# Shaping an antibody interface against a bacterial SET domain protein

The site on this bacterial SET domain-containing protein mixes aromatic rings and other greasy side chains with charged groups and exposed backbone. A binder faces the problem of covering the nonpolar surface while compensating the polar groups for any water it displaces. Every structure and binding effect described here comes from computation, not experiment.

Target sequence: MLEVKQSTEKGRGVFTLKSFKKGEIIEKAPVIIIPKSELRAIMTTVLVDYFFQWGREGAIALGYGSLYNHSYKPNAVFILNREDNCILFRALRDIAPGEEVTINYKGKPDRKLPVPFKVVE

Starting antibody, heavy and light variable domains: VH: QITLKESGPTLVKPTQTLTLTCTFSGFSLSMGEIGVSWIRQPPGKALEWLASINGMDEKRNNPSLKSRLTVTKDTSKNQVVLTMTNMDPVDTATYYCARNRVLKIGDTGFDIWGQGTLVTVSS VL: DIQMTQSPSSLSTSVGDRVTITCRASQDIDTALAWYQQKPGKAPKLLIYAAFFLHSGVASRFSGSGSGTDFTFTISSLQPEDVATYFCQQYYSHPPTFGQGTKLEIK

A model of the two together, with the target as the first chain:
Amino acid sequence: MLEVKQSTEKGRGVFTLKSFKKGEIIEKAPVIIIPKSELRAIMTTVLVDYFFQWGREGAIALGYGSLYNHSYKPNAVFILNREDNCILFRALRDIAPGEEVTINYKGKPDRKLPVPFKVVE
Amino acid sequence: QITLKESGPTLVKPTQTLTLTCTFSGFSLSMGEIGVSWIRQPPGKALEWLASINGMDEKRNNPSLKSRLTVTKDTSKNQVVLTMTNMDPVDTATYYCARNRVLKIGDTGFDIWGQGTLVTVSS
Amino acid sequence: DIQMTQSPSSLSTSVGDRVTITCRASQDIDTALAWYQQKPGKAPKLLIYAAFFLHSGVASRFSGSGSGTDFTFTISSLQPEDVATYFCQQYYSHPPTFGQGTKLEIK
């Protein structure tokens, strides 16, 4: 169970209402694929802040998937699943209720099962 | 609408500590995907990235200069401050602050730059 | 550190010509590359990021391509206002590093 919060001093983020154990799936987010021919148009819209790279295409993750904030010391990782057209978000460590869920946007989305110590470079 | 401006001394003596302030407007430094970096350009030479800080107070320093550099922010004043110790004539350069954004498609590079301030280090 | 090597170091061509500048990284940087324009006495201006995404407000005559270690920047039809130094920058790993630049002039 996740929620979006905003503060007067901080932009919005995705926060968990429950605990997650290391390795637990936080969310399986279906995606909307943005064809390569439409990527230039997206660059002129707010959506540039939200879509993921999907090979030579783009993808908007539904649910909370496009809303997680970036950290170089994240508590979650995202994994592209091309077979199911979704993005999996997995806890890299135990996450307590009330914590913000963060990912490293520079992670390697095509990695098969994550090795947490090798995701951040 | 988005602006950054560098301020601080333009002349520094060798061994002194340089303190530069980047004052920005039109965005908040409150999220991890938005960062401010310090980048310098010696006259006629390539740009060199020095340090960065993001909205979650995550900091990075150029390894070749790491012991000399401190970067901090004051979110309430929209400021980022660089401190660089033990200045030497080879540190003479134009110093820029610049914003970057980290997107899921990759970093945006430095999308907005300050005008730069020339800092001369000489006796 | 990842070294960025640009070619050529300088270039002189005519208005309307196609301009091509290359950038080579000392190791694989995927598509984590930006291109900048810098006019004398001015701050750099971002043109392209992620190797091929055009930054907001940048003219469509500018383009980029490549992945891995070899990258190309193109101006399809040179305009007088394009006289500047152009350089690439990798942001794949720390520290971010910049190419030495390519000075572009009009004959």

Numbering runs sequentially along each chain. Antibody residues are marked heavy or light; all others belong to the target.

## Step 1: Heavy isoleucine 105 to leucine

If heavy isoleucine 105 is changed to leucine, predicted binding stays about the same. In this CDR-H3 position, isoleucine rests against target Phe51. Leucine, in a shifted pose, also reaches Met43 and Gln53 and forms a backbone hydrogen bond with Phe51. Heavy Glu33 loses its bond to the His70 backbone, perhaps offsetting these gains. The starting design remains the current lead.

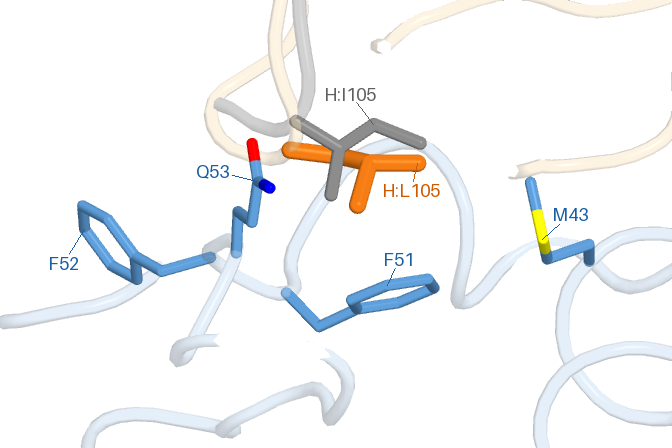
Heavy isoleucine 105 (old side chain, gray) to leucine (new, orange), with target Met43, Phe51, Phe52 and Gln53 in blue. The close-ups each come from a single predicted structure, whose polar contacts are dashed; the discussion ignores those that don't recur across predictions.

## Step 2: Heavy glutamate 58 to threonine

With heavy glutamate 58 changed to threonine, the modelled complex seems more loosely bound. The glutamate, in CDR-H2, lies against target Tyr72. Threonine may be too short to do likewise, but the variant cannot be placed reliably enough to tell.

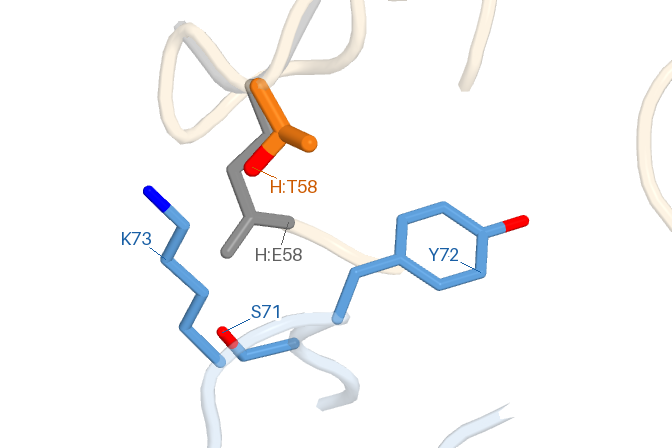
Heavy glutamate 58 to threonine, overlaid on the earlier pose beside target Ser71, Tyr72 and Lys73.

## Step 3: Heavy lysine 104 to valine

The binder bearing heavy lysine 104 to valine is predicted to engage the target less tightly than the current lead. This CDR-H3 lysine lies among target Phe51, Phe52 and Tyr105. Its long, flexible chain probably suits those rings better than a short, branched one, although the variant's pose is uncertain.

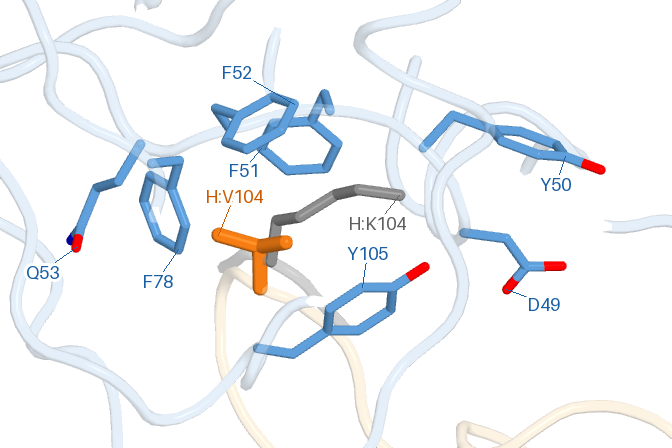
Heavy lysine 104 to valine, with target residues including Phe51, Phe52 and Tyr105.

## Step 4: Heavy valine 102 to leucine, lysine 104 to threonine and aspartate 107 to glutamate

The variant combining heavy valine 102 to leucine, lysine 104 to threonine and aspartate 107 to glutamate is modelled as a weaker binder. In the current lead, heavy Val102 touches His70 and Tyr105, and heavy Asp107 forms a salt bridge with Lys106. No dependable pose emerges for the variant. Losing the lysine's aromatic contacts is a plausible cause, but these CDR-H3 substitutions cannot be separated.

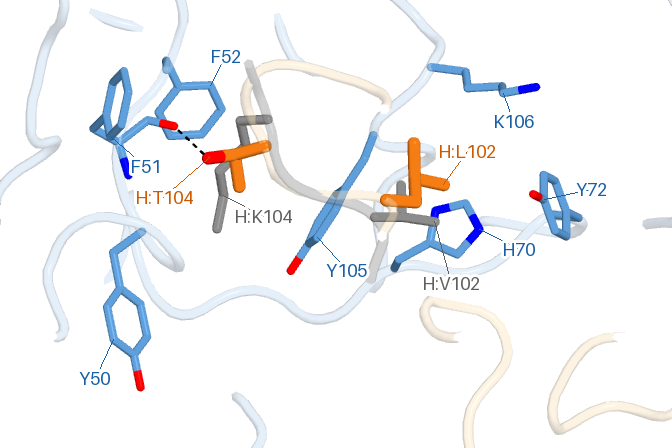
Heavy lysine 104 to threonine and valine 102 to leucine, near target Phe51, Phe52, His70 and Tyr105.

## Step 5: Heavy glutamate 33 to asparagine

For heavy glutamate 33 to asparagine, computed binding is stronger, and the substitution is carried forward. This CDR-H1 glutamate touches Asn69, His70 and Tyr105 and hydrogen-bonds to the His70 backbone. Asparagine keeps only the packing against His70 and Tyr105, while the pose shifts and heavy Glu58 gains a bond to the Lys73 backbone. A neutral amide may be cheaper to withdraw from water here than a carboxylate.

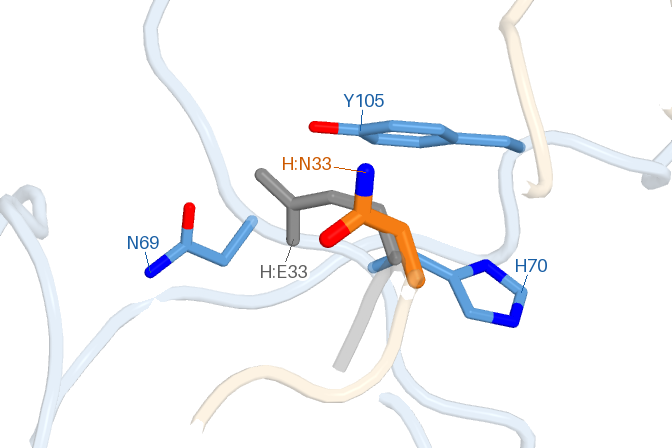
Heavy glutamate 33 to asparagine, with target Asn69, His70 and Tyr105.

## Step 6: Heavy isoleucine 105 to glycine

The predicted effect of heavy isoleucine 105 to glycine on binding is negative. Isoleucine covers Met43 and Phe51 in the current lead, whereas glycine, in an altered pose, bonds backbone to backbone with target Tyr105. Heavy Lys104 gains hydrogen bonds to the target backbone, but heavy Leu103 leaves Asp49. In this setting, the lost packing seems to outweigh the new bonds.

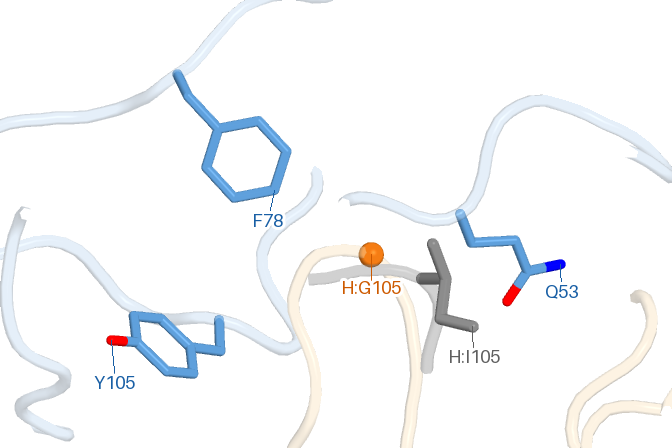
Heavy isoleucine 105 to glycine, with the old binder overlaid on the new pose near target Gln53, Phe78 and Tyr105.

## Step 7: Heavy glutamate 58 to arginine

If heavy glutamate 58 is changed to arginine, binding is expected to weaken. The glutamate now hydrogen-bonds to Ser71 and the backbone of Tyr72 and Lys73. Arginine retains only the packing against Tyr72, plausibly because its side chain cannot accept hydrogen bonds. The shifted pose brings new CDR-H1 contacts with target Glu9 and Lys10, apparently too little to compensate.

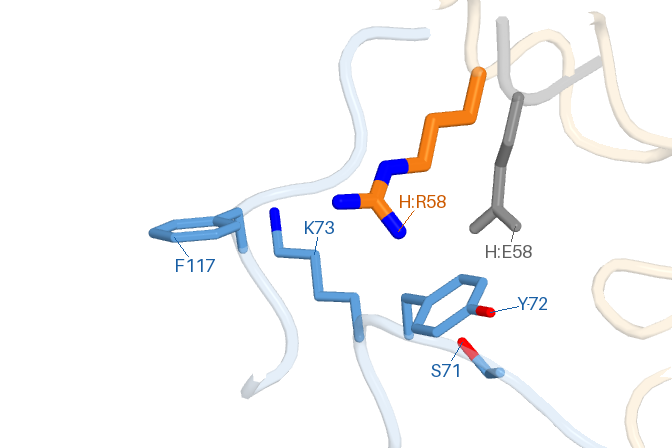
Heavy glutamate 58 to arginine, with target Ser71, Tyr72, Lys73 and Phe117.

## Step 8: Heavy lysine 104 to valine

With heavy lysine 104 changed to valine, now alongside heavy Asn33, the modelled complex seems far more loosely bound. Lysine contacts Tyr50, Phe51, Phe52 and Tyr105. Valine gives up Tyr50 and Phe51 and picks up Phe78, while heavy Leu103 meets Val48. Hydrophobicity alone appears insufficient; the lysine's reach, its charge or both probably matter.

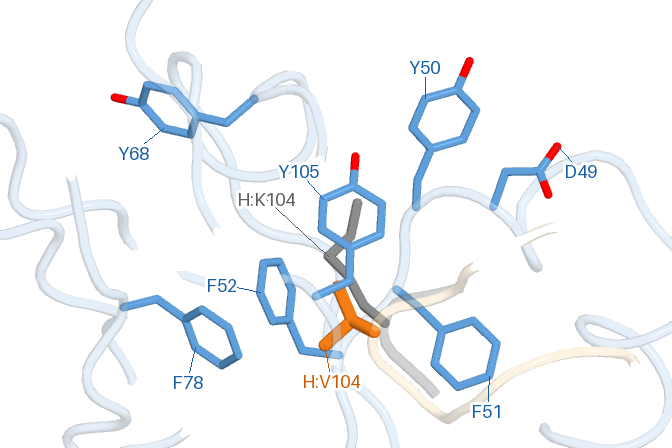
Heavy lysine 104 to valine, among target Tyr50, Phe51, Phe52, Phe78 and Tyr105.

## Step 9: Heavy asparagine 33 to leucine

The binder bearing heavy asparagine 33 to leucine is predicted to hold the target far less tightly than the current lead. Asparagine sits against His70 and Tyr105, while the leucine variant has no trustworthy pose. Since the side chains are similar in size, polarity is the likelier requirement.

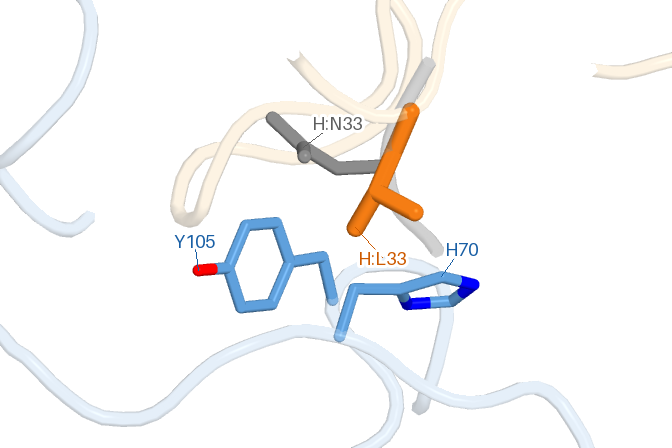
Heavy asparagine 33 to leucine, with target His70 and Tyr105.

## Step 10: Light tyrosine 91 to threonine

The light tyrosine 91 to threonine variant, modelled with the target, is seemingly a stronger binder and becomes the current lead. This CDR-L3 tyrosine only grazes target Lys106, whereas threonine engages it through a backbone hydrogen bond. Heavy Lys104 gains bonds to the backbone of Asp49, Gln53 and Ser66, while heavy Glu58 loses those to Tyr72 and Lys73. The smaller residue may help indirectly, by letting the antibody settle differently.

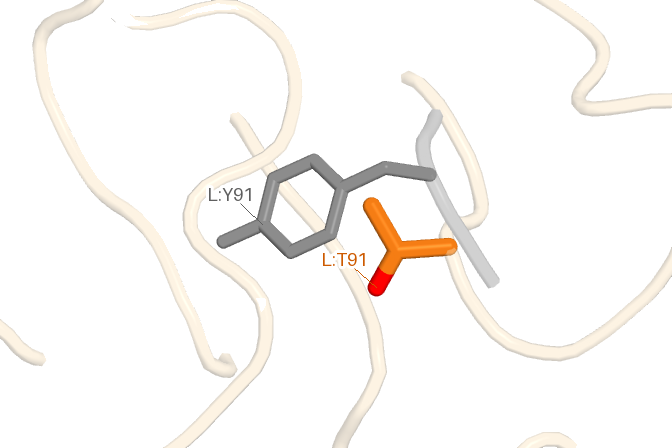
Light tyrosine 91 to threonine, with no target residue close enough to draw.

## Step 11: Heavy asparagine 33 to glutamine

For heavy asparagine 33 to glutamine, computed binding is on par with the current lead, so asparagine stays. Asparagine now touches only His70. Glutamine also reaches Asn69 and Tyr105, hydrogen-bonding to Asn69 and the His70 backbone. However, the pose moves and heavy Lys104 loses its bonds to Asp49 and Gln53, suggesting an even trade.

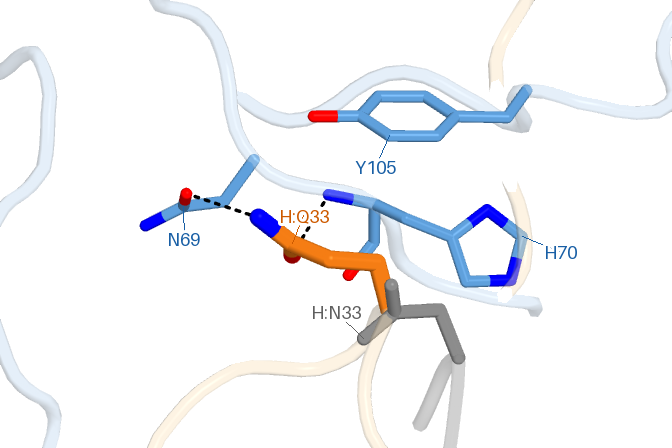
Heavy asparagine 33 to glutamine, with target Asn69, His70 and Tyr105.

## Step 12: Heavy methionine 56 to aspartate

The predicted effect of heavy methionine 56 to aspartate is neutral, and the current lead stands. Neither residue makes lasting contact with the target, which probably explains why this CDR-H2 position tolerates such different chemistry.

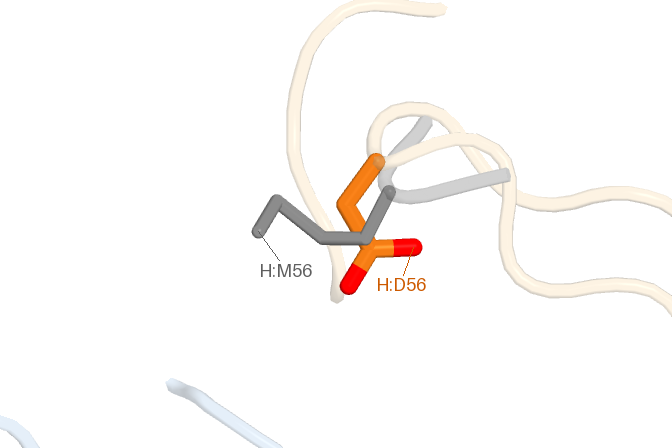
Heavy methionine 56 to aspartate, with no target residue near enough to show.

## Step 13: Heavy glutamate 58 to tyrosine

If heavy glutamate 58 is changed to tyrosine, binding is expected to stay about the same, so glutamate remains. Both lean on Tyr72, and a ring may serve as well now that the glutamate only provides packing. Backbone hydrogen bonds from heavy Lys104 to Gln53 and light Val58 to Arg40 disappear without evident cost.

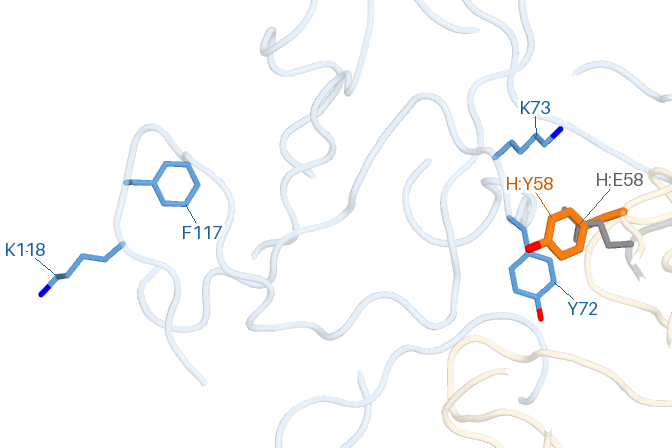
Heavy glutamate 58 to tyrosine, with target Tyr72, Lys73, Phe117 and Lys118.

## Step 14: Light serine 93 to arginine

With light serine 93 changed to arginine, the modelled complex seems about as tightly bound, and the substitution is not kept. This CDR-L3 serine has no consistent target partner, and arginine merely brushes Glu121. Such a glancing encounter between opposite charges probably contributes little.

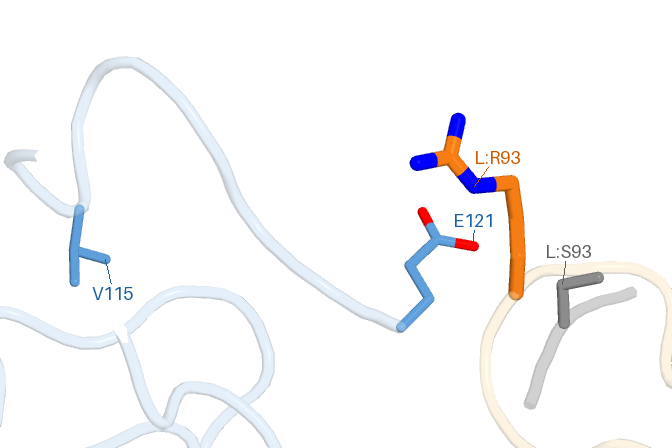
Light serine 93 to arginine, with target Val115 and Glu121.

## Step 15: Heavy arginine 101 to glutamate, heavy isoleucine 105 to arginine and light phenylalanine 52 to methionine

The binder bearing heavy arginine 101 to glutamate, heavy isoleucine 105 to arginine and light phenylalanine 52 to methionine is predicted to bind far less tightly than the current lead. At heavy 101, a salt bridge with Asp49 gives way to neighboring negative charges. Heavy Arg105 reaches Met43 and Val48 but loses isoleucine's backbone bond to Phe51, and light Met52 keeps little of phenylalanine's contact with Arg56. Repulsion plausibly contributes, though no substitution is isolated.

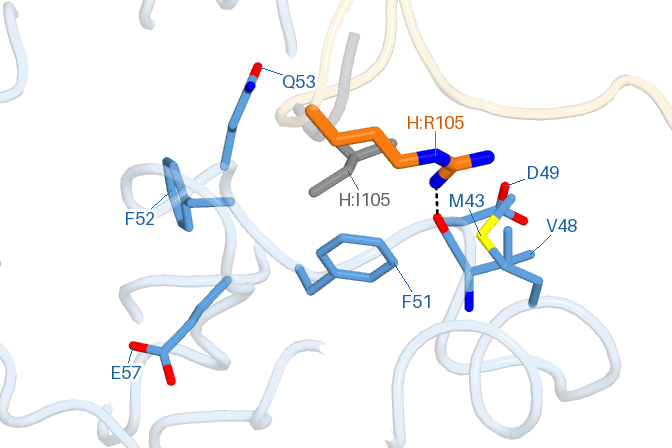
Heavy isoleucine 105 to arginine, near target Met43, Val48, Asp49 and Phe51.

## Step 16: Heavy methionine 56 to aspartate, arginine 60 to phenylalanine and isoleucine 105 to glycine

The variant combining heavy methionine 56 to aspartate, arginine 60 to phenylalanine and isoleucine 105 to glycine is modelled as a stronger binder, and all three are kept. Heavy 56 still has no stable partner. Heavy Phe60 in CDR-H2 meets Tyr72, where arginine makes no lasting contact. Heavy Gly105 gives up packing against Phe51 and Gln53 but retains the backbone bond to Phe51, a residue that light Phe53 now touches.

The new aromatic contacts may explain the gain, since in earlier leads the aspartate alone is neutral and the glycine alone unfavorable. The phenylalanine is never tested alone, however, so credit belongs to the combination.

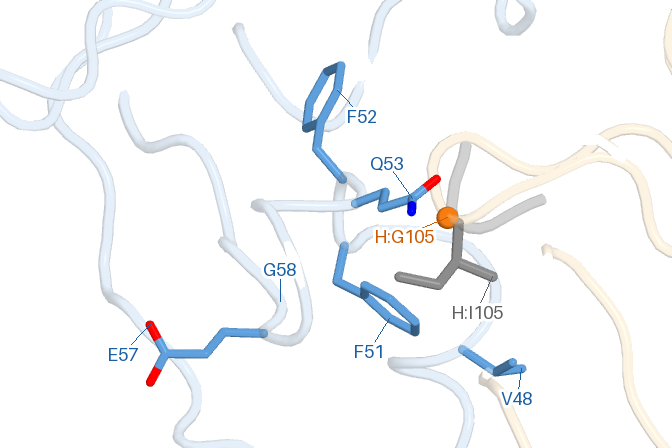
Heavy isoleucine 105 to glycine, near target Val48, Phe51, Phe52 and Gln53.

## The resulting design and the target's preferences

The best design overall carries heavy Asn33, Asp56, Phe60 and Gly105 with light Thr91, and its predicted binding is far stronger than that of the starting antibody.

Final sequence: VH: QITLKESGPTLVKPTQTLTLTCTFSGFSLSMGNIGVSWIRQPPGKALEWLASINGDDEKFNNPSLKSRLTVTKDTSKNQVVLTMTNMDPVDTATYYCARNRVLKGGDTGFDIWGQGTLVTVSS VL: DIQMTQSPSSLSTSVGDRVTITCRASQDIDTALAWYQQKPGKAPKLLIYAAFFLHSGVASRFSGSGSGTDFTFTISSLQPEDVATYFCQQTYSHPPTFGQGTKLEIK

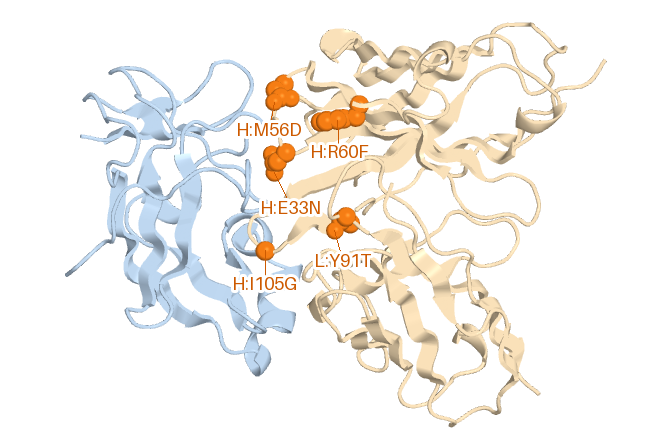
The final complex, with the target pale blue, the binder pale orange and side chains that differ from the start as orange spheres.

The predictions favor an interface centered on CDR-H3. Heavy 104 calls for a long lysine lying among target Tyr50, Phe52 and Tyr105 and bonding to nearby backbone. Heavy Arg101 and Asp107 flank it with charges complementary to Asp49 and Lys106, though neither is varied alone. Heavy 33 prefers a neutral amide beside His70.

Around this core, the favored design sets heavy Phe60 against Tyr72, light Phe53 against Leu39, Met43 and Phe51, and a small threonine at light 91. Heavy 105 accepts isoleucine or leucine, while glycine is favored only in the combination that keeps Phe51 covered. Heavy 56 and light 93 appear tolerant.

The predictions argue against short, branched residues at heavy 104, leucine or glutamate at heavy 33, threonine or arginine at heavy 58 and, more tentatively, a negative charge facing target Asp49.